The starting design was a 125-residue nanobody (VHH) modelled against an SCP2 domain-containing protein from Heyndrickxia. It sat across a helix and a neighbouring strand of the target, with CDR3 making most of the contacts.

Target sequence: MDSFFERLIQELDNRKHLNALFPNRPIMIKFVCDKEEWGLYISKNSCSIMKKDIGESNLEIHASKPILCHLLNGHIRLSQLVKNNELTLYGSYRLSLLLESILWLSKDYQIA

Starting nanobody sequence: QVQLVESGGGLVQAGGSLRLSCAASGSTSGIYIMGWYRQAPGKQRELVAAISGNGYTNYADSVKGRFTISRGNAKNTVYLQMNSLSVEDTAVYYCAATDKIISPRNVREEDFAYWGQGTQVTVSS

Predicted complex (target, then binder):
């Protein structure tokens, strides 16, 4: 999982034009797989992943490891995974649309 | 608990080179960014260089082309090769580390949870 998050963070840093999608107020999105948690912290100009002291989140995503990897690669839409009952969301619908846009626009077009 | 130990500091003439080392020990498996900060007398501490677990780097503009940050084979050691040193490079150099997964270009001083004691670098004219 760490390598998928590391790639996402660096890809978002490489594609600075996507910062236009980032909210002015910082948000936290929590990913949960088995007993492990990751917090995606999104602020106006950067993203980061926290593994400790994540705290409260605005959106929480539960799925199996293979499903989270497919999502983080940007090769399948978040809404499609929800529709297929492969992923569960808790929290802000608006943030789920934002996350879907960020992940879809950050994928590697040559590998998709 | 992580401990960082710097080595390789000292006195060098202007135009010379030094190589700093920083070894991390303890619960190091979570460390993602390691980096070097420096503080000259009477100045604020500033980032010199940072390197991520997947090899991406960031350098302060004042050291680009002269300094190179790298990681050792075990990934628990970071090096700073400093070439073409000048008196403005005189400072205490601190190793720092964080487990936050963030681009080295966006990491901030407050993101670093672990700090070394510092090693003095003195460049004489």
């Amino acid at each position: 999982m760490d390598s998928f998050f590391e790639r996402l963070i660096q890809e978002l840093d490489n594609r600075k034009h996507l910062n236009a999608l980032f909210p002015n107020r910082p948000i936290m999105i929590k990913f949960v797989c088995d007993k492990e948690e990751w917090g995606l912290y999104i602020s106006k100009n950067s993203c980061s992943i926290m593994k400790k002291d994540i705290g409260e989140s605005n959106l929480e995503i539960h799925a199996s490891k293979p499903i989270l990897c497919h999502l983080l690669n940007g090769h399948i839409r978040l809404s499609q995974l929800v529709k297929n009952n492969e992923l569960t969301l808790y929290g802000s619908y608006r943030l789920s649309l934002l996350l879907e846009s960020i992940l879809w626009l950050s994928k590697d077009y040559q590998i998709a | 608990q992580v401990q960082l130990v710097e080595s390789g500091g000292g006195l060098v003439q202007a135009g010379g080179s030094l190589r700093l080392s920083c070894a991390a020990s303890g619960s190091t498996s979570g460390i993602y960014i390691m980096g070097w900060y420096r503080q000259a007398p009477g100045k604020q501490r500033e980032l010199v260089a940072a390197i991520s677990g997947n090899g991406y780097t960031n350098y302060a503009d004042s050291v680009k082309g002269r300094f190179t940050i790298s990681r050792g084979n075990a990934k628990n050691t970071v090096y700073l090769q400093m070439n073409s040193l000048s008196v403005e490079d005189t400072a205490v150099y601190y190793c720092a580390a964080t487990d936050k997964i963030i681009s080295p270009r966006n990491v901030r001083e407050e993101d670093f949870a672990y700090w070394g004691q510092g090693t003095q670098v003195t460049v004489s004219s």

All structures were computed, and the effect of each mutation was inferred from the predicted interface rather than measured. Residues are numbered sequentially along each chain, not by an antibody scheme.

In CDR3, Ile101 lay against the target's Glu6, Ile9 and Ile49 and formed a backbone-to-backbone hydrogen bond with Ile49. Its neighbours Lys100 and Ile102 rested on target Ser48, while Asp99 formed a salt bridge with target Lys52. Further along the loop, Ser103, Arg105 and Asn106 converged on target Asp13. Tyr32 in CDR1 and Tyr56 in CDR2 touched the target helix at Glu6 and Gln10, respectively. Each step was made from, and compared with, the best design so far, called the reference.

Step 1 introduced p.Ala113Asp at a CDR3 position with no steady target contact. The modelled interaction was essentially unchanged, and the mutation was not kept. Aspartate found no lasting partner either, which probably explained the indifference.

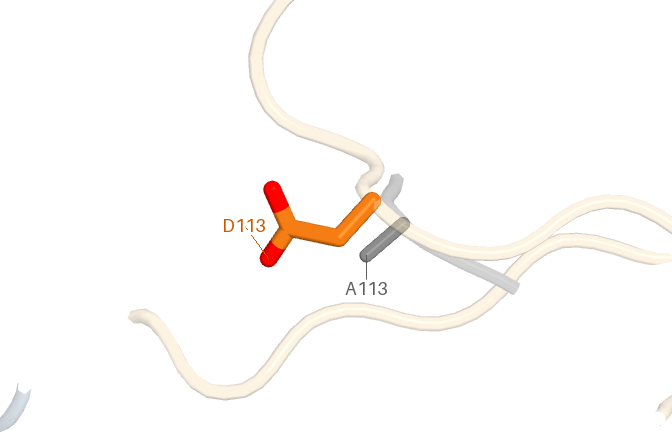
The site of p.Ala113Asp, with the old side chain gray and the new one orange; target residues, blue in other close-ups, are too distant to appear. The close-ups each come from a single predicted structure, whose polar contacts are dashed; the text goes by what most predictions agree on, which may be fewer bonds.

Step 2, p.Lys100Ser, replaced the CDR3 lysine that rested on target Ser48. The variant was predicted to bind much more weakly and could not be placed reliably on the target. Lysine carries a long hydrocarbon stem beneath its charge, and serine may have been too small to supply the same packing or support for the loop.

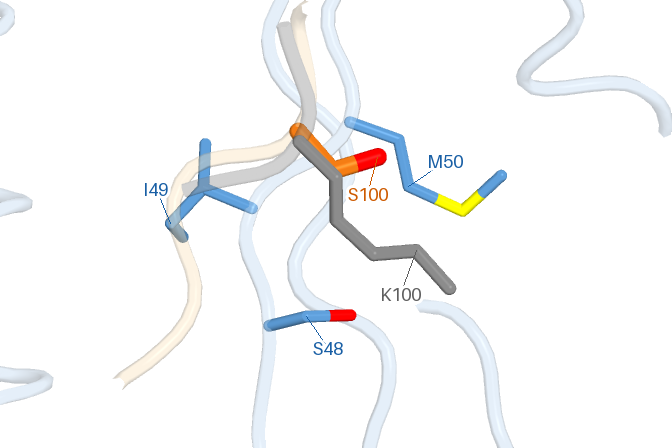
The p.Lys100Ser mutation beside target Ser48, Ile49 and Met50.

Step 3 combined p.Tyr32Asp and p.Lys100Ile, replacing residues that lay against target Glu6 and Ser48, respectively. The modelled interaction got stronger, and this variant became the reference. Asp32 touched Glu6 despite their like charges, while Ile100 only grazed target Ser48, Ile49 and Met50. Elsewhere, binder Ser52 and the backbone of Gly53 gained hydrogen bonds to Glu6, and the backbone of binder Gly30 gained one to target Lys51. The binder also lost the Asp99 salt bridge, the bond from Arg105 to the Asp13 backbone, and the packing of Asn106 on target Ser46. The benefit may have come from this wider resettling, and neither mutation could be credited alone.

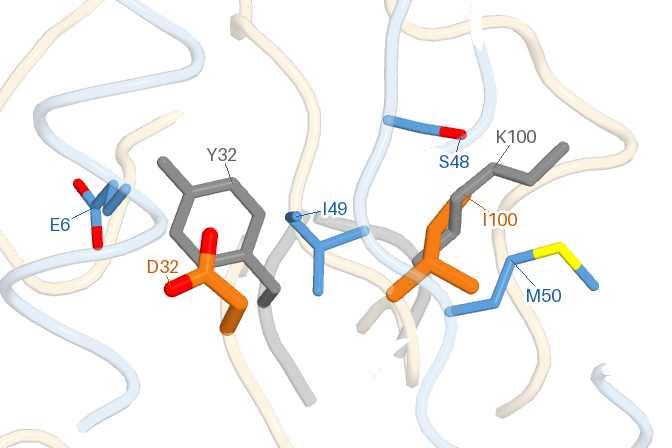
The p.Tyr32Asp and p.Lys100Ile mutations with target Glu6, Ser48, Ile49 and Met50.

Step 4 applied p.Ala113Asp to the new reference, where the alanine still had no stable contact. Predicted binding stayed about the same, and the reference stood. Asp113 also remained unpartnered. Binder Asp99 regained its salt bridge with target Lys52 and Ile101 touched target Lys51, without evident benefit.

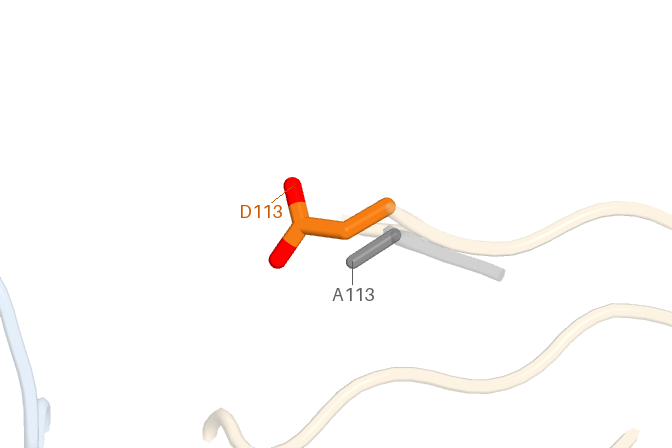
The site of p.Ala113Asp, with no target residue near enough to draw.

Step 5 paired p.Gly53Arg with p.Tyr56Asn in CDR2. The glycine backbone had bonded to target Glu6, and the tyrosine had leaned on target Gln10. The modelled interaction got weaker, so both mutations were dropped. Asn56 kept contact with Gln10 and added a hydrogen bond, but Arg53 merely brushed Glu6. Binder Ser52 and Asn54 lost their hydrogen bonds to Glu6 and the target Ser3 backbone, respectively. A bulky residue in place of glycine may have disturbed the turn, although loss of the aromatic ring could also have contributed.

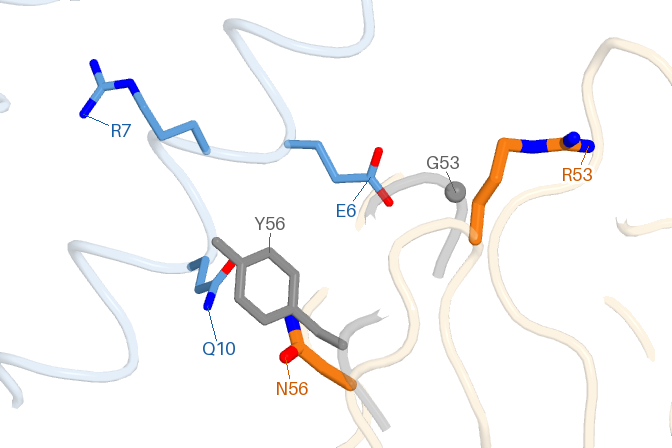
The p.Gly53Arg and p.Tyr56Asn mutations near target Glu6, Arg7 and Gln10.

Step 6, p.Ile101Gly, removed a side chain that now lay among target Asp2, Phe5, Glu6 and Ile49, at a position whose backbone bonded to Ile49. Predicted binding became much weaker, and no dependable binding arrangement emerged. Glycine presumably left the space between helix and strand unfilled and loosened the backbone that paired with the strand.

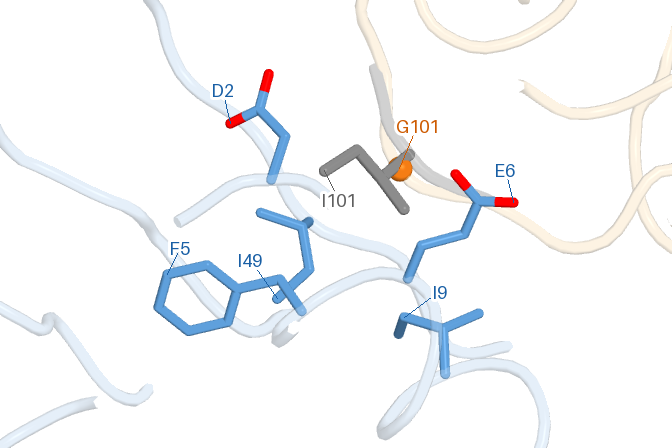
The p.Ile101Gly variant laid onto the reference pose, with target Asp2, Phe5, Glu6, Ile9 and Ile49.

Step 7 made p.Ser52Asn and p.Gly53His, at two CDR2 positions that hydrogen-bonded to target Glu6. The modelled interaction got far weaker, and the reference was retained. The nanobody's placement was too uncertain for new contacts to be assigned. Both replacements added bulk and may have crowded the approach to Glu6, but their effects could not be separated.

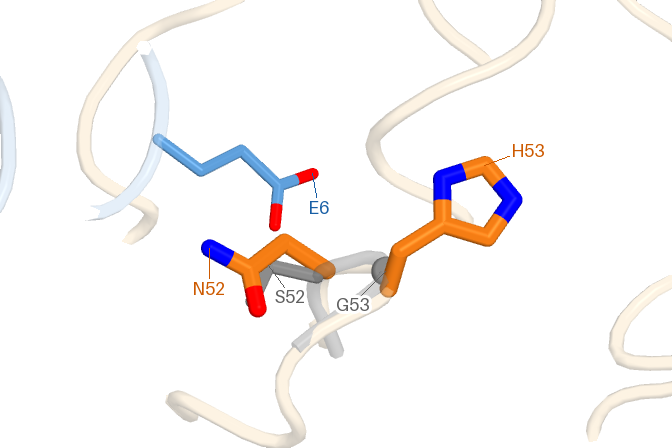
The p.Ser52Asn and p.Gly53His mutations beside target Glu6.

Step 8, p.Asn54Leu, changed a CDR2 residue that hydrogen-bonded to the backbone of target Ser3 and met Glu6 through both packing and a backbone hydrogen bond. The variant was predicted to bind more tightly and became the reference. Leu54 gave up the Ser3 bond, preserved both Glu6 contacts and reached target Arg7. Glutamate and arginine have nonpolar stems, and covering these probably outweighed the lost hydrogen bond.

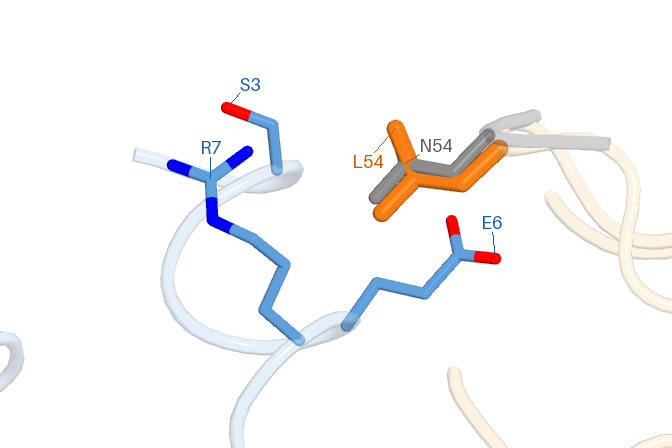
The p.Asn54Leu mutation with target Ser3, Glu6 and Arg7.

Step 9 returned to p.Ala113Asp, with the alanine again lacking a steady partner. This time the modelled interaction got much weaker, and alanine stayed. Asp113 still made no consistent contact, while binder Asp99 and Ile101 gained contacts with target Lys51 and Ile100 lost its contact with target Met50. These shifts did not explain why a previously tolerated mutation was so costly in this background.

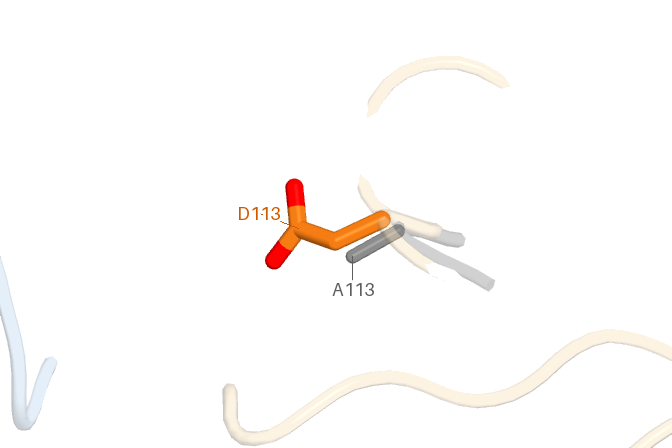
The p.Ala113Asp mutation, with no target residue within drawing range.

Step 10, p.Asp32Asn, altered the CDR1 aspartate that sat close to the similarly charged target Glu6. Tighter binding was predicted, and the mutation was carried forward. Asn32 hydrogen-bonded to Glu6, and binder Tyr114 gained a hydrogen bond to target Lys52, although Ile100 lost touch with target Met50. Asparagine is nearly the same shape as aspartate but is neutral and can donate hydrogen bonds, so the exchange probably turned a repulsion into an attraction.

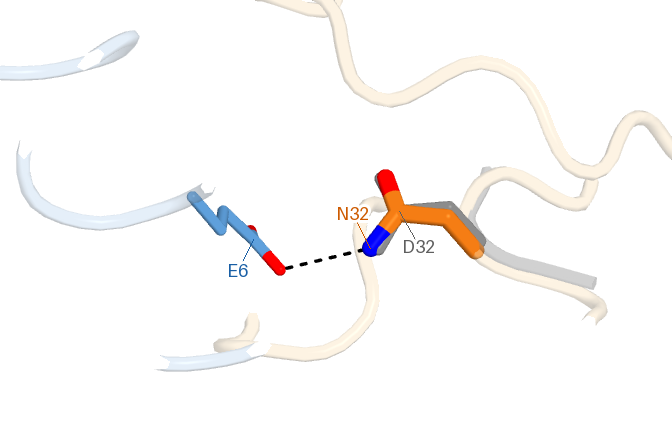
The p.Asp32Asn mutation beside target Glu6.

Step 11, p.Ser103Lys, replaced the CDR3 serine that nestled against target Asp13 and hydrogen-bonded to it. The variant was predicted to bind far more weakly and was set aside. Lys103 formed a salt bridge with Asp13 and touched target Gln10, but binder Asn106 lost its own bond to Asp13. The complementary charge apparently could not compensate for fitting a long side chain into a compact polar cluster.

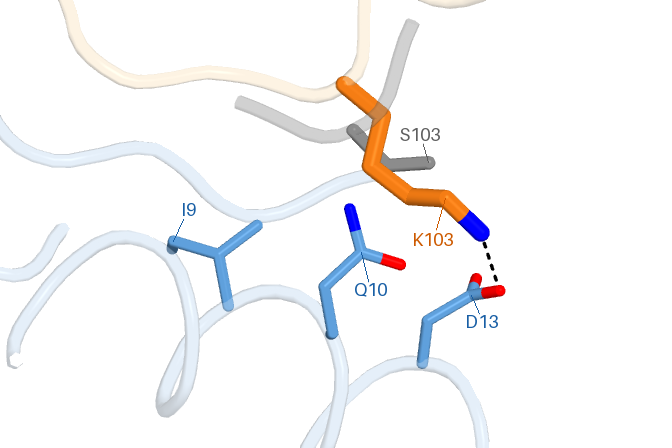
The p.Ser103Lys mutation with target Ile9, Gln10 and Asp13.

Step 12 introduced p.Ile101Met, where isoleucine contacted target Asp2, Phe5, Glu6, Ile9 and Ile49. The modelled interaction weakened sharply, leaving the reference in place. Met101 retained the backbone bond and packed against Asp2 and Ile49, but no longer against Phe5, Glu6 or Ile9. The hydrogen bonds from binder Gly30 and Tyr114 also disappeared. A flexible, unbranched chain seemed a poor match for this site, even though it was hydrophobic.

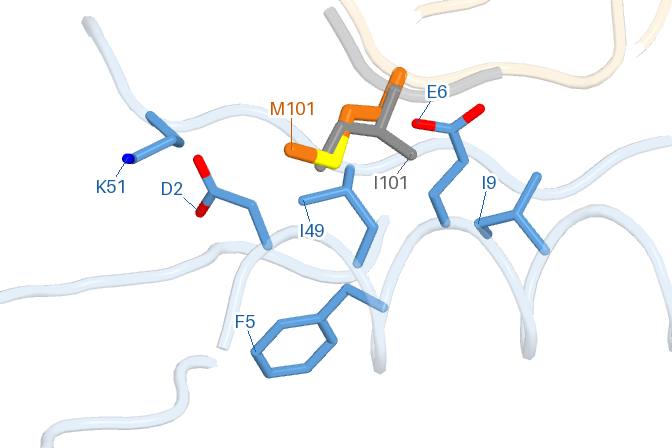
The p.Ile101Met mutation among target Asp2, Phe5, Glu6, Ile9, Ile49 and Lys51.

Step 13 combined p.Ser103Gln and p.Asn106Lys. Both original residues hydrogen-bonded to target Asp13, and Asn106 also rested on target Ser46. Much weaker binding was predicted, and neither mutation was kept. Gln103 still bonded to Asp13, whereas Lys106 bonded instead to the backbone of target Asn45. The longer side chains probably disrupted the cluster around Asp13, though the share of each was unknown.

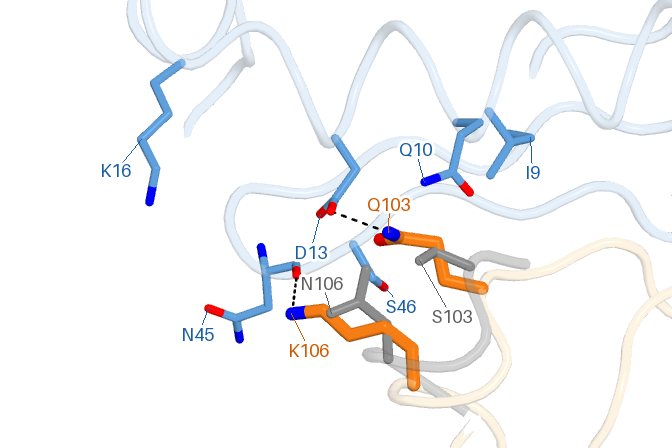
The p.Ser103Gln and p.Asn106Lys mutations with target residues including Asp13, Asn45 and Ser46.

Step 14 made p.Ser52Arg and p.Leu54Tyr. The serine had hydrogen-bonded to target Glu6, which the leucine met through packing and a backbone bond. The modelled interaction got far weaker, and the pair was discarded. No trustworthy pose remained for inspection. Either large side chain might have kept CDR2 from settling against the helix, despite arginine's favorable charge.

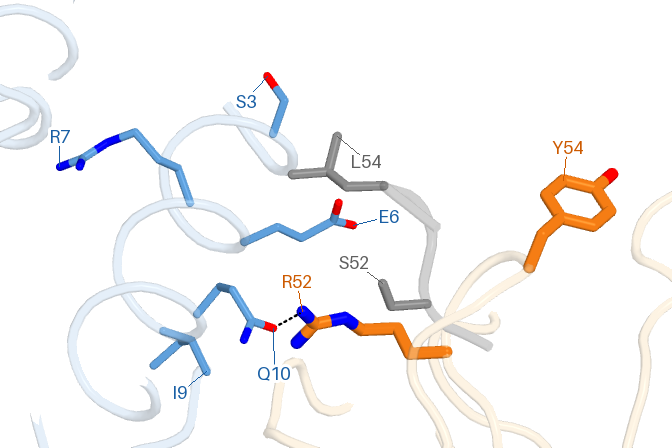
The p.Ser52Arg and p.Leu54Tyr mutations near target Ser3, Glu6, Arg7, Ile9 and Gln10.

Step 15, p.Ile101Leu, substituted an isomer for the isoleucine that spanned the target's helix and strand. The variant was predicted to bind much more weakly, so isoleucine remained. Leu101 kept its packing and backbone bond with target Ile49 but lost the helix contacts at Asp2, Phe5, Glu6 and Ile9. Together with the glycine and methionine results, this suggested that the site needed isoleucine's particular shape, with its branch next to the backbone.

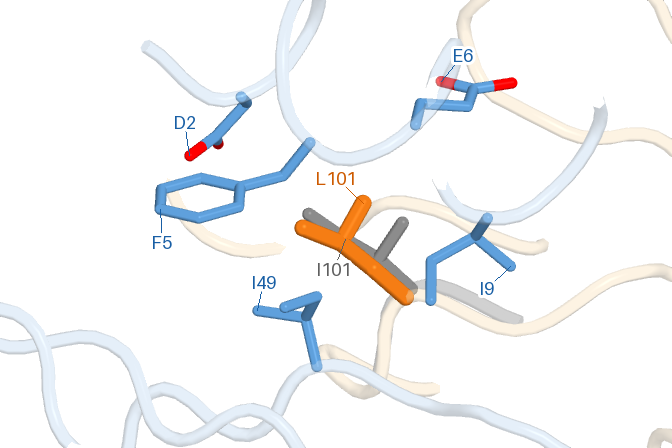
The p.Ile101Leu mutation among target Asp2, Phe5, Glu6, Ile9 and Ile49.

Step 16, p.Ser103Glu, again replaced the serine that touched and hydrogen-bonded to target Asp13. The modelled interaction became much weaker, and the reference stood. Glu103 lay against Asp13 without the hydrogen bond, bringing two negative charges together. Repulsion probably contributed, but the lysine variant and the glutamine-containing pair had also fared poorly, pointing to size as a shared problem.

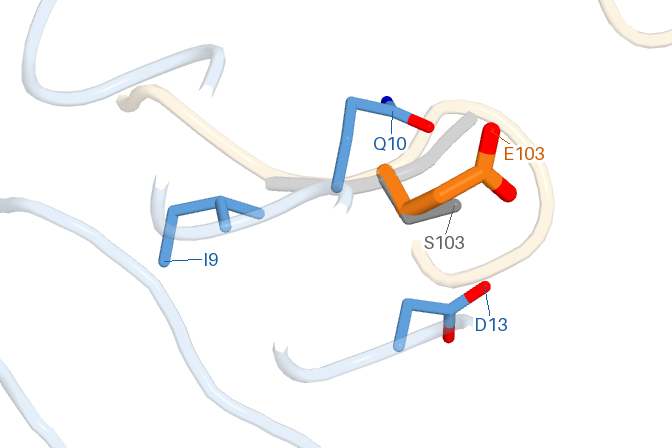
The p.Ser103Glu mutation with target Ile9, Gln10 and Asp13.

The best design overall was the reference established in step 10. Relative to the start it carried p.Tyr32Asn, p.Asn54Leu and p.Lys100Ile, and it was predicted to bind much more tightly, with a confidently modelled interface.

Final nanobody sequence: QVQLVESGGGLVQAGGSLRLSCAASGSTSGINIMGWYRQAPGKQRELVAAISGLGYTNYADSVKGRFTISRGNAKNTVYLQMNSLSVEDTAVYYCAATDIIISPRNVREEDFAYWGQGTQVTVSS

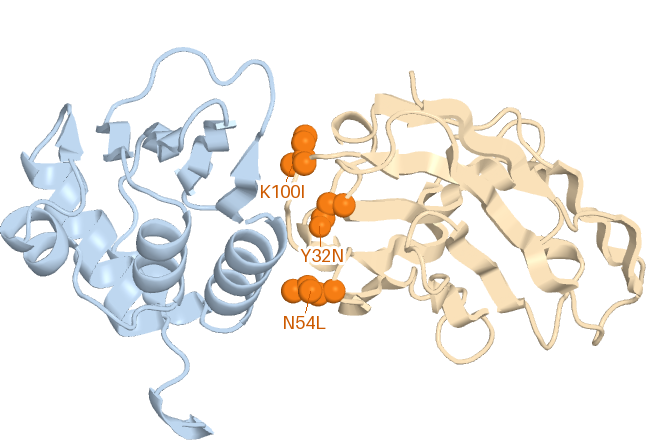
The whole final complex, with the target pale blue, the binder pale orange and the side chains that differ from the start as orange spheres.

Against this target, the predictions favored a binder anchored by isoleucine at position 101, its side chain packed against the target's Asp2, Phe5, Glu6, Ile9 and Ile49 and its backbone paired with Ile49. Around target Asp13, they favored a small hydrogen-bond donor, Ser103, supported by Arg105 and Asn106. Around target Glu6, they favored the neutral donors Asn32 and Ser52, glycine at 53 and a nonpolar leucine at 54, although positions 52 and 53 were only ever changed in pairs of mutations. Binder Tyr56 on target Gln10, Ile102 on Ser48, Gly30 at Lys51, and Asp99 and Tyr114 at Lys52 completed the interface. Position 100 appeared to need some hydrocarbon bulk, even without a firm target contact.

The predictions disfavored glycine or even close hydrophobic substitutes at 101, serine at 100, long side chains at 103, added bulk at 52 and 53, and aspartate in place of asparagine at 32. Aspartate at 113 was neutral at best. No variant that added a positive charge near Glu6 or Asp13 improved predicted binding, which suggested that a close fit around these acidic residues mattered more than extra opposite charge.